# Shaping a nanobody against an XRE family regulator

A loop aspartate, set between a phenylalanine and a methionine, marks the binding site on this target, an XRE family transcriptional regulator from the Terrabacteria group. The structures and outcomes here are all computed, with a score of the modelled interface taking the place of an experiment.

Target sequence: MTLFVMDISPLQRSFGLRCKELRSKSGYSQVQFANRIGMDRSYYASIEVGRRNVSLSNLCKIANGFDMTIAALMTGVTEKTD

Starting nanobody: QLQLVESGGGLVQAGGSLRLSCTASGSTFGMGWFRQGPGKEREFVAYIGGFTGSPYYADSVKGRFTISRDNAKNTLYLQMNSLKSEDTAVYYCAARLDMYTPRFVWGKGTRVTVSS

Backbone model:
Amino acid sequence: MTLFVMDISPLQRSFGLRCKELRSKSGYSQVQFANRIGMDRSYYASIEVGRRNVSLSNLCKIANGFDMTIAALMTGVTEKTD
Amino acid sequence: QLQLVESGGGLVQAGGSLRLSCTASGSTFGMGWFRQGPGKEREFVAYIGGFTGSPYYADSVKGRFTISRDNAKNTLYLQMNSLKSEDTAVYYCAARLDMYTPRFVWGKGTRVTVSS
């Protein structure tokens, strides 16, 4: 069995930027949004700076917090660097 | 363009109640309330999502405020009970147009003053 290990840092950064953009347009501070979705404030802040490999469960919390589907949340999110 | 018109604000004594209304000129997705107190940033109060219809509240208002929606009248309500001086603010209705666009459309606001 051959195992491929991808560097997902670009994907994590792209997702973090997407979250920051959506939160800013919705008028929430990081603290307010983290509290809304029941997520630790420090952990959520780490997501926005691209330091977390977010679980599907946490994707659901974030999508629900922005009142959109996971598909809509992931719009424009990519692992590509250009 | 979607317009949101708030009403129901006014002067009330601490411990009293007020009911705010927000009428939308057309279809909306999710809707909610934000407020801005003197010298403070605008803060989240309550929201009803377009998907679930389940309300969500800021911790500072849980148990005292109730958000509800009458789809037949395109009207959002905020029942405010056990009011405190800290609740003094301009209350803004906010609405989402669809599940893709995160931008809120904002009303002009209605002032609530809670006197001691």

Residues are numbered sequentially along each chain, not by an antibody scheme. The aspartate is target D67, initially surrounded by binder F29, Y47, G50 and F51. Each round makes its swaps in the running best, beginning with the starting nanobody.

## Round 1: Y56W/R96A

Binder Y56 rests against target R36, and binder R96 hydrogen-bonds to the backbone of target F66. What happens when Y56W/R96A enlarges one and shortens the other?

Result: Predicted affinity falls sharply, and the complex cannot be modelled with confidence. Alanine cannot make the arginine's hydrogen bond and tryptophan may be too bulky, so either swap could be responsible.

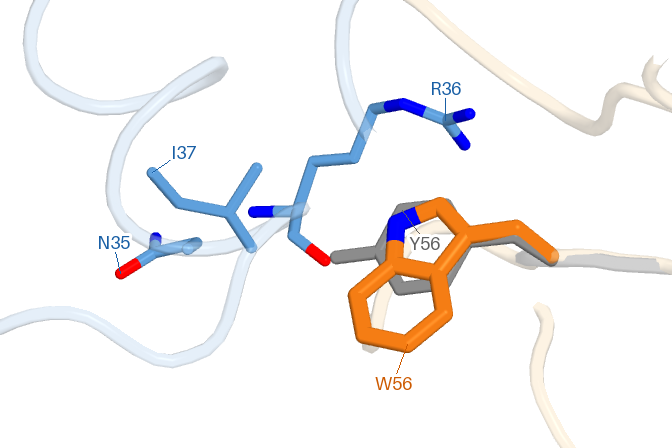
Y56W is laid onto the earlier design's pose, with the old side chain gray, the new one orange and target N35, R36 and I37 blue. These views use one predicted model apiece and draw its polar contacts as dashes; the description keeps to bonds found in a majority of the models.

## Round 2: F51H

Binder F51 lies across target D67, M68 and T69. How does the smaller, more polar ring of F51H fare?

Result: Predicted affinity is about level, and the swap is not kept. Histidine only grazes target D67, while binder R96 gains a hydrogen bond to that residue's backbone, perhaps offsetting the lost packing.

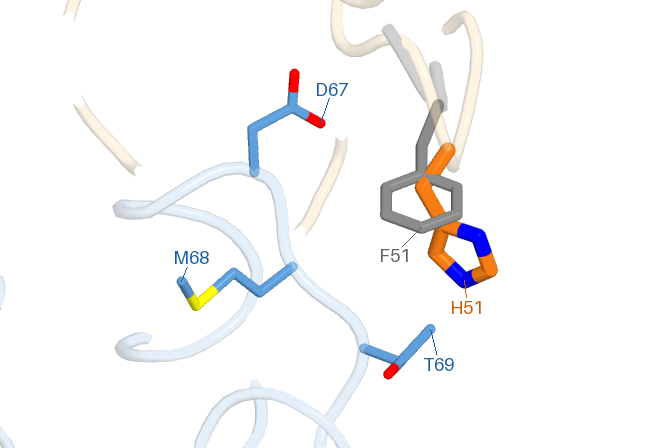
F51H is shown beside target D67, M68 and T69.

## Round 3: R103A

Binder R103 just brushes target K25. Does removing its positive charge with R103A matter?

Result: The predicted effect is neutral, so the start remains the running best. Alanine has no lasting target contact, and binder P102 loses its packing on target K25. Binder F34 gains packing on target S26 and G27, and binder R96 bonds to the backbone of target D67. The arginine at 103 appears dispensable.

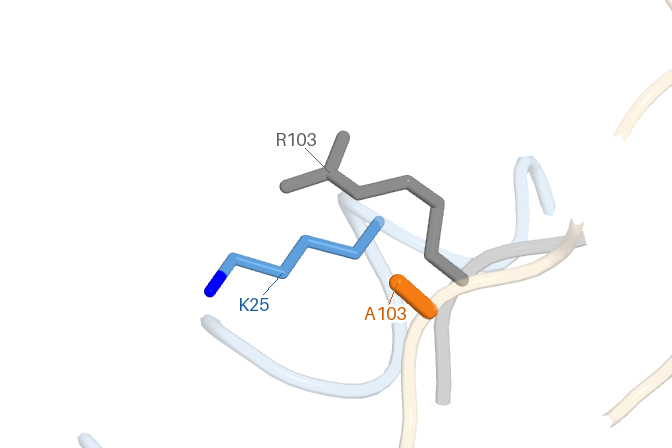
R103A is shown with target K25.

## Round 4: F51L/R103S

Binder F51 covers target D67, M68 and T69, while binder R103 skims target K25. What does F51L/R103S do?

Result: Predicted affinity rises, and this becomes the running best. L51 packs against target M68, and its backbone hydrogen-bonds to target D67; serine still only skims target K25. Binder M99 and P102 gain packing on target T69 and M68, respectively. Leucine may let the binder settle better against this loop, though neither swap is tested alone.

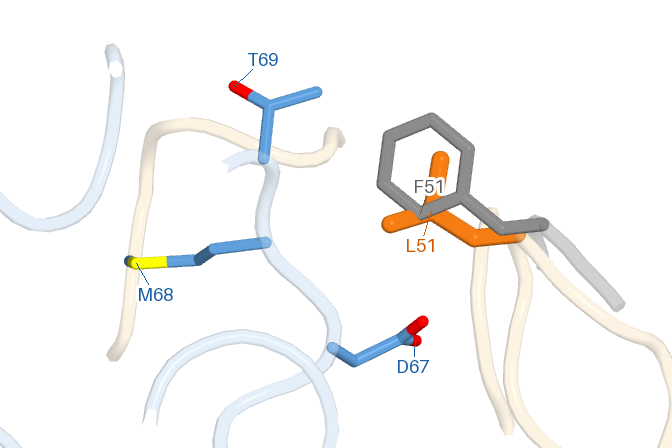
F51L appears next to target D67, M68 and T69.

## Round 5: G49N/S103F

Binder G49 and S103 make only glancing contact with target D67 and K25, respectively. What follows when G49N/S103F enlarges both?

Result: The variant is a poorer predicted binder. N49 hydrogen-bonds to target D67 and the backbone of target N64, but F103 finds no stable partner. Packing is lost between binder Y100 and target A72, and between binder P102 and target K25, which may outweigh the new bonds.

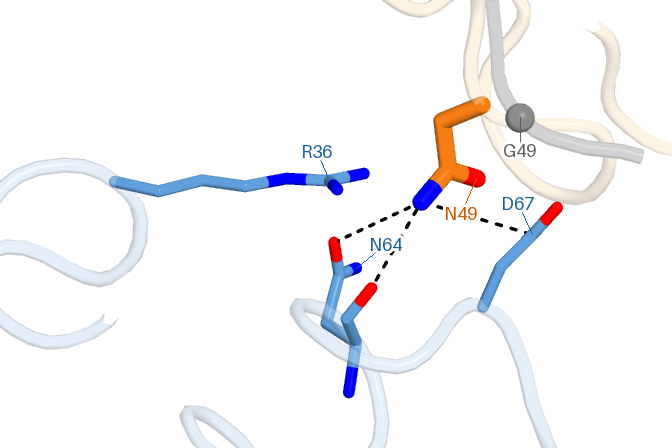
G49N is drawn with target R36, N64 and D67.

## Round 6: S103Q

Binder S103 hardly reaches target K25. How does the longer, still neutral side chain of S103Q compare?

Result: The predicted effect is positive, and S103Q joins the running best. Glutamine packs against target K25, although binder F44, P102 and F104 lose packing on target Y28, M68 and S26, respectively. It plausibly suits the lysine by offering reach and polarity without a repelling charge.

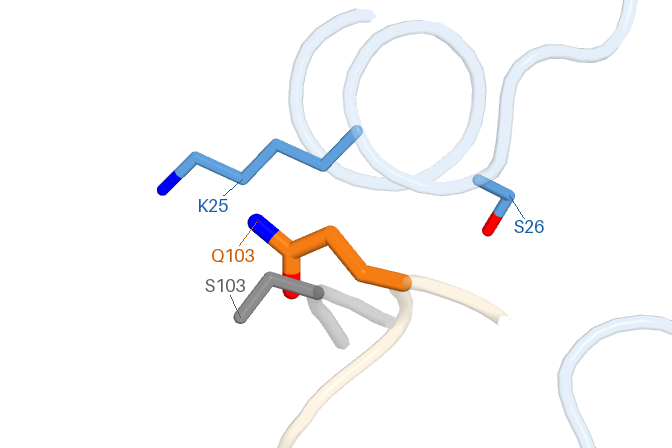
S103Q is shown near target K25 and S26.

## Round 7: R96T/M99V

Binder R96 bonds to the backbone of target F66, and binder M99 leans on target T69. What comes of the short, branched side chains of R96T/M99V?

Result: Predicted affinity is much lower. T96 merely grazes target D67, and V99 packs against target M68. Binder P102 loses both its packing on target K25 and its backbone bond to target S26, suggesting that the pair unsettles the surrounding binder loop.

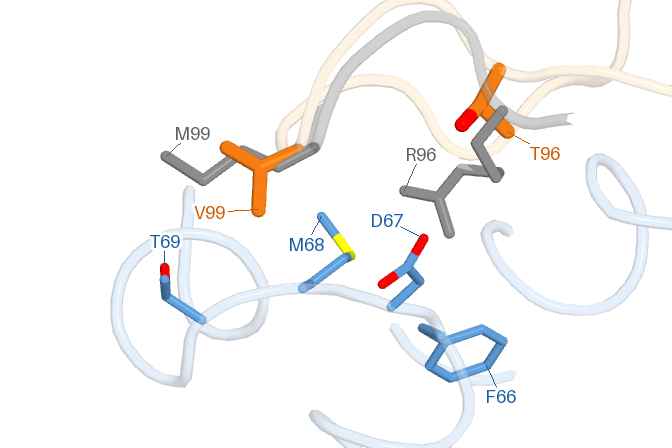
M99V and R96T appear with target F66, D67, M68 and T69.

## Round 8: M99L/P102Q

Binder M99 touches target T69. Binder P102 nestles against target L22 and K25, its backbone hydrogen-bonded to target S26. How does M99L/P102Q fare?

Result: It is far inferior by the score. L99 contacts target M68 and T69, Q102 contacts target L22 and M68, and binder R96 gains a salt bridge to target D67. However, the bond to target S26 disappears, as do contacts with target Y28, Q32 and R36. Proline's rigidity may help position the binder, but the two swaps are not separated.

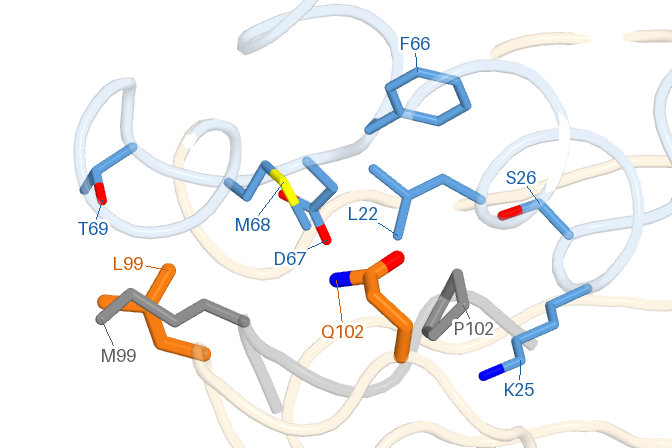
P102Q and M99L are shown among target L22, K25, S26, M68 and T69.

## Round 9: M99V

Binder M99 sits against target T69. What does M99V do by itself?

Result: Predicted affinity falls. Valine packs against target M68 instead, and binder P102 also gains contact there. Valine is probably too short to reach target T69. The fall is smaller than in round 7, implying that R96T carries its own cost.

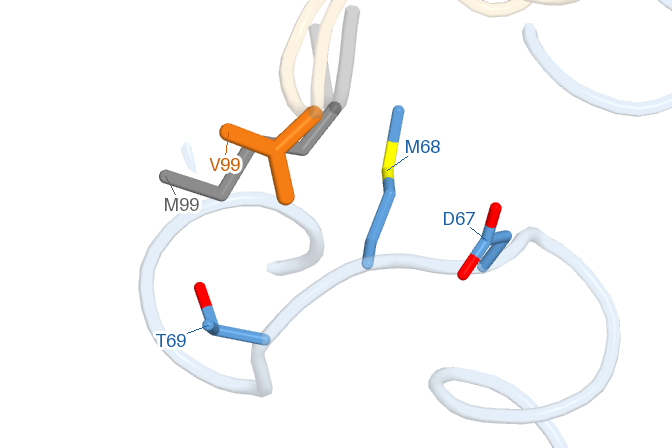
M99V is drawn beside target D67, M68 and T69.

## Round 10: Y56N/T101D

Binder Y56 lies against target R36, whereas binder T101 has no persistent target contact. What is the effect of Y56N/T101D?

Result: Predicted affinity is much higher, and both swaps enter the running best. N56 hydrogen-bonds to target R36, while D101 remains without a steady partner. Binder P102 regains packing on target M68, and binder Q103 loosens from target K25. Asparagine's oxygen suits arginine's hydrogen-bond donors, but the aspartate could also contribute through charge or loop shape.

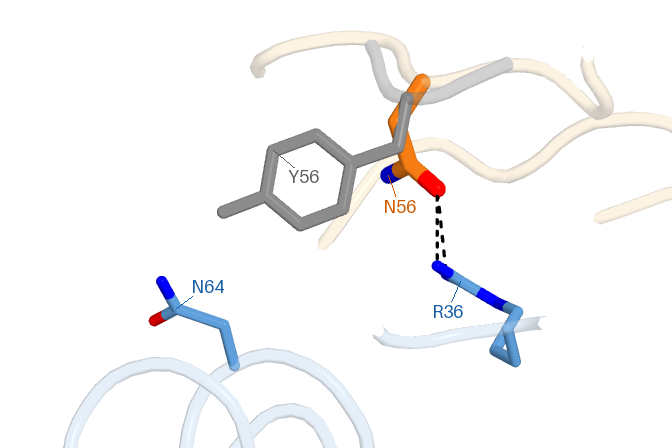
Y56N is shown with target R36 and N64.

## Round 11: F29H/M99F

Binder F29 presses on target D67, and binder M99 now spans target M68 and T69. How does F29H/M99F compare?

Result: The predicted effect is strongly negative. H29 keeps the packing and adds hydrogen bonds to the side chain and backbone of target D67. F99 shifts to target A72, which binder Y100 no longer contacts. That rearrangement may cost more than the new bonds return, although histidine could share the blame.

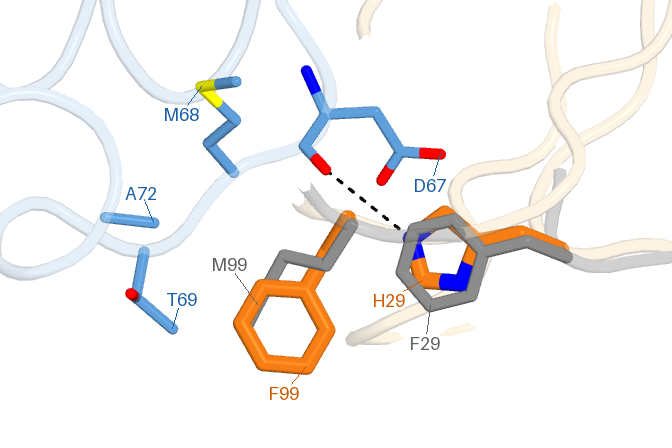
M99F and F29H appear alongside target D67, M68, T69 and A72.

## Round 12: M99V/P102V

Binder M99 covers target M68 and T69. Binder P102 meets target L22, K25 and M68, with a backbone bond to target S26. What does M99V/P102V bring?

Result: This is a much poorer predicted binder. V99 reaches only target M68. V102 retains proline's packing and adds target F66, but lacks the bond to target S26. Since M99V alone costs less in an earlier background, losing proline probably adds to the damage.

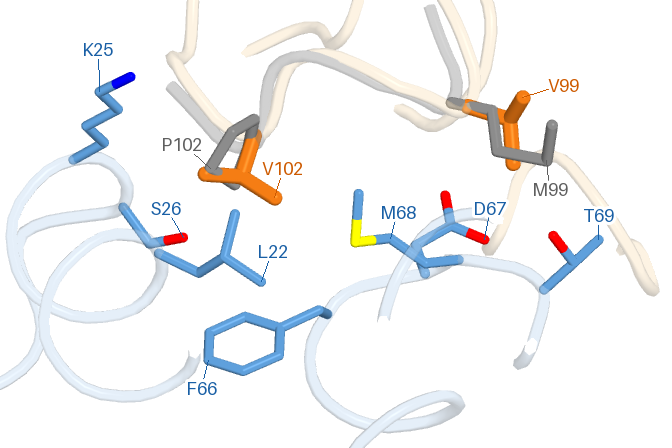
P102V and M99V are drawn with target L22, K25, S26, F66, M68 and T69.

## Round 13: F29M/R96L

Binder F29 contacts target D67, and binder R96 bonds to the backbone of target F66. How do the nonpolar replacements of F29M/R96L perform?

Result: Predicted affinity falls steeply. M29 still packs against target D67, but L96 only brushes target F66 and D67. Leucine's side chain cannot donate a hydrogen bond, a likely cause, though the missing aromatic ring may matter too.

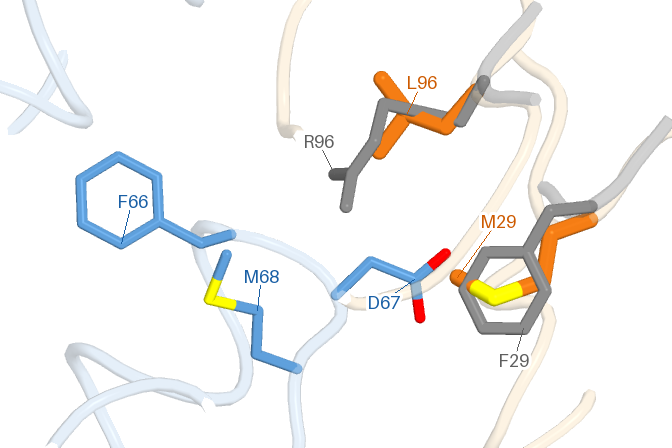
R96L and F29M are shown near target F66, D67 and M68.

## Round 14: G50D/R96K

The backbone of binder G50 hydrogen-bonds to target D67, while binder R96 holds the backbone of target F66. What happens with G50D/R96K, which keeps position 96 positive?

Result: By the score, the variant is greatly inferior. D50 preserves the backbone bond, and K96 packs against target D67 without bonding to target F66. Lysine may lack the geometry of arginine, and the new aspartate may repel target D67.

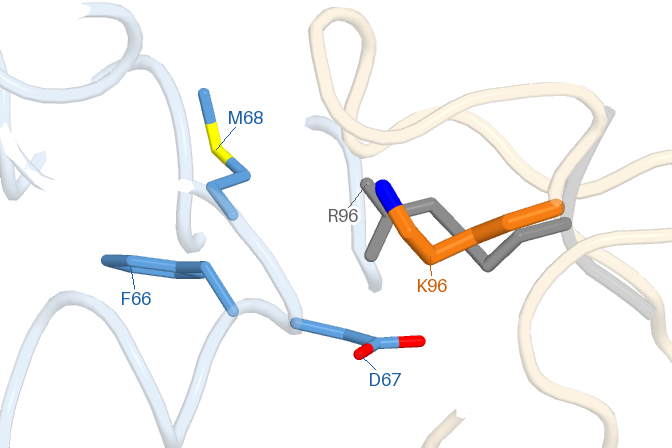
R96K appears beside target F66, D67 and M68.

## Round 15: L51P

Binder L51 now rests on target M68 and T69. What does the rigid ring of L51P do here?

Result: Predicted affinity is far lower. Proline makes no sustained contact with the target. Its short reach, constrained backbone and missing amide hydrogen probably keep it from fitting against this target loop.

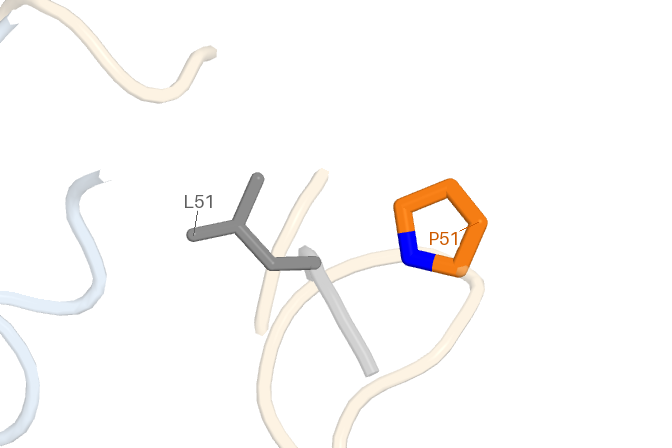
L51P is shown with the old binder laid onto the new pose.

## Round 16: L51V/F104Y

Binder L51 contacts target M68 and T69, and binder F104 lightly touches target S26 and Y28. How does L51V/F104Y fare?

Result: Predicted affinity is essentially unchanged, and the running best stands. V51 keeps the packing and makes a backbone bond to target D67, while Y104 hydrogen-bonds to target Y28. Both swaps seem tolerated, but the contacts do not explain why the added bonds bring no gain.

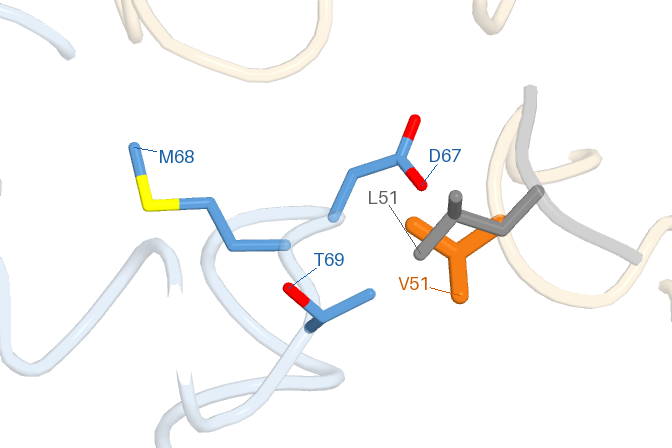
L51V is drawn next to target D67, M68 and T69.

## Round 17: G50I/Q103H

Binder G50 bonds through its backbone to target D67, and binder Q103 now only skims target K25. What follows from G50I/Q103H?

Result: The predicted effect is large and negative. I50 retains the backbone bond, H103 packs against target K25, and further contacts appear with target R36, N64 and D67. These contacts do not account for the drop. Position 50 may need glycine's backbone freedom, which would also fit round 14.

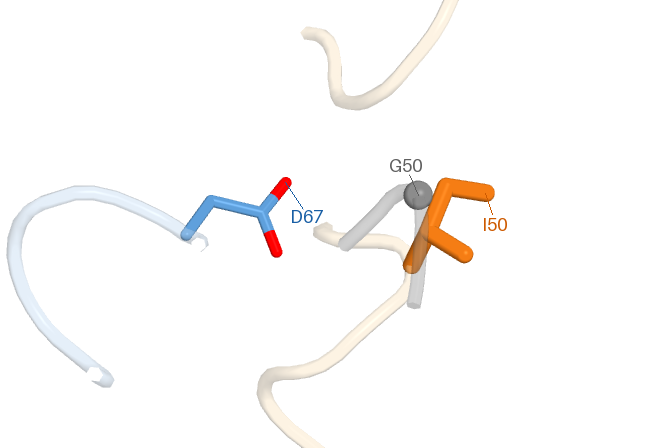
G50I is shown with target D67.

## Round 18: G30H

Binder G30 makes marginal contact with target D67. What happens when G30H gives it a side chain?

Result: The variant is a far poorer predicted binder, with no reliable placement on the target. There are no contacts to interpret, but histidine may crowd the interface or distort the binder's backbone.

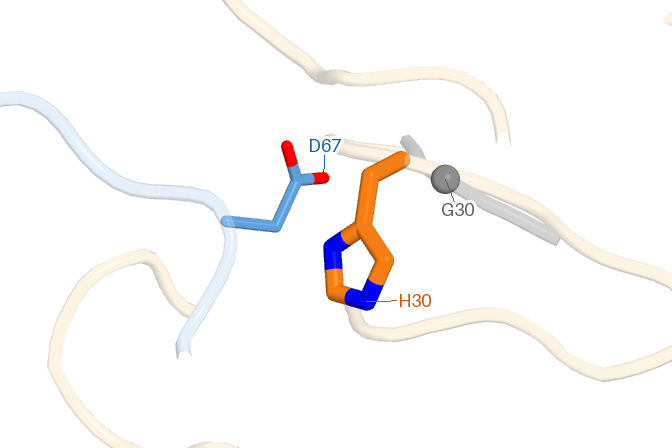
G30H appears near target D67.

## Round 19: R96H/F104L

Binder R96 hydrogen-bonds to the backbone of target F66, and binder F104 grazes target S26 and Y28. How does R96H/F104L compare?

Result: Predicted affinity falls a long way. H96 packs against target D67 and L104 against target Y28, but the bond to target F66 is gone, as is that from binder P102 to target S26. Every replacement of R96 accompanies a large loss, suggesting that arginine matters, although it is never swapped alone.

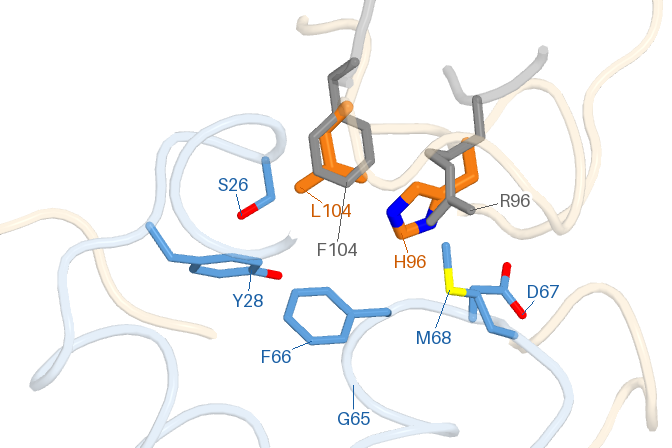
R96H and F104L are drawn with target S26, Y28, F66 and D67.

## What this target wants

The best design comes from round 10. It carries F51L/Y56N/T101D/R103Q relative to the start and is a far better predicted binder.

Final sequence: QLQLVESGGGLVQAGGSLRLSCTASGSTFGMGWFRQGPGKEREFVAYIGGLTGSPNYADSVKGRFTISRDNAKNTLYLQMNSLKSEDTAVYYCAARLDMYDPQFVWGKGTRVTVSS

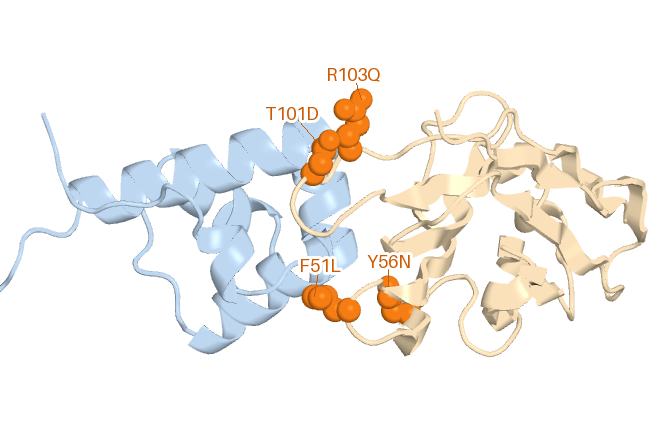
The final complex shows the target in pale blue and the binder in pale orange, with side chains that differ from the start as orange spheres.

The predictions favor a binder fitted closely around the target stretch from F66 to T69. Binder F29, Y47 and the G50 backbone surround target D67, and an arginine at binder position 96 bonds to the backbone of target F66. Target M68 and T69 are best covered by nonpolar binder side chains: leucine, or apparently valine, at 51 and a long, flexible methionine at 99, with Y100 resting on target A72.

On the flanks, the predictions favor proline at binder position 102, against target L22, K25 and M68 and bonded to target S26. They also favor binder N56, bonded to target R36, in combination with binder D101. Glutamine outperforms serine at binder position 103, though its packing does not persist. Untested binder F34, E41, R42 and F44 complete the interface at target Y28, Q32 and R36.

The predictions argue against proline at binder position 51, valine at 99 and histidine at 30, each tested alone. Paired swaps also warn against replacing binder G50, R96 or P102. Extra contacts by themselves are a poor guide, since several variants gain hydrogen bonds while their predicted affinity falls.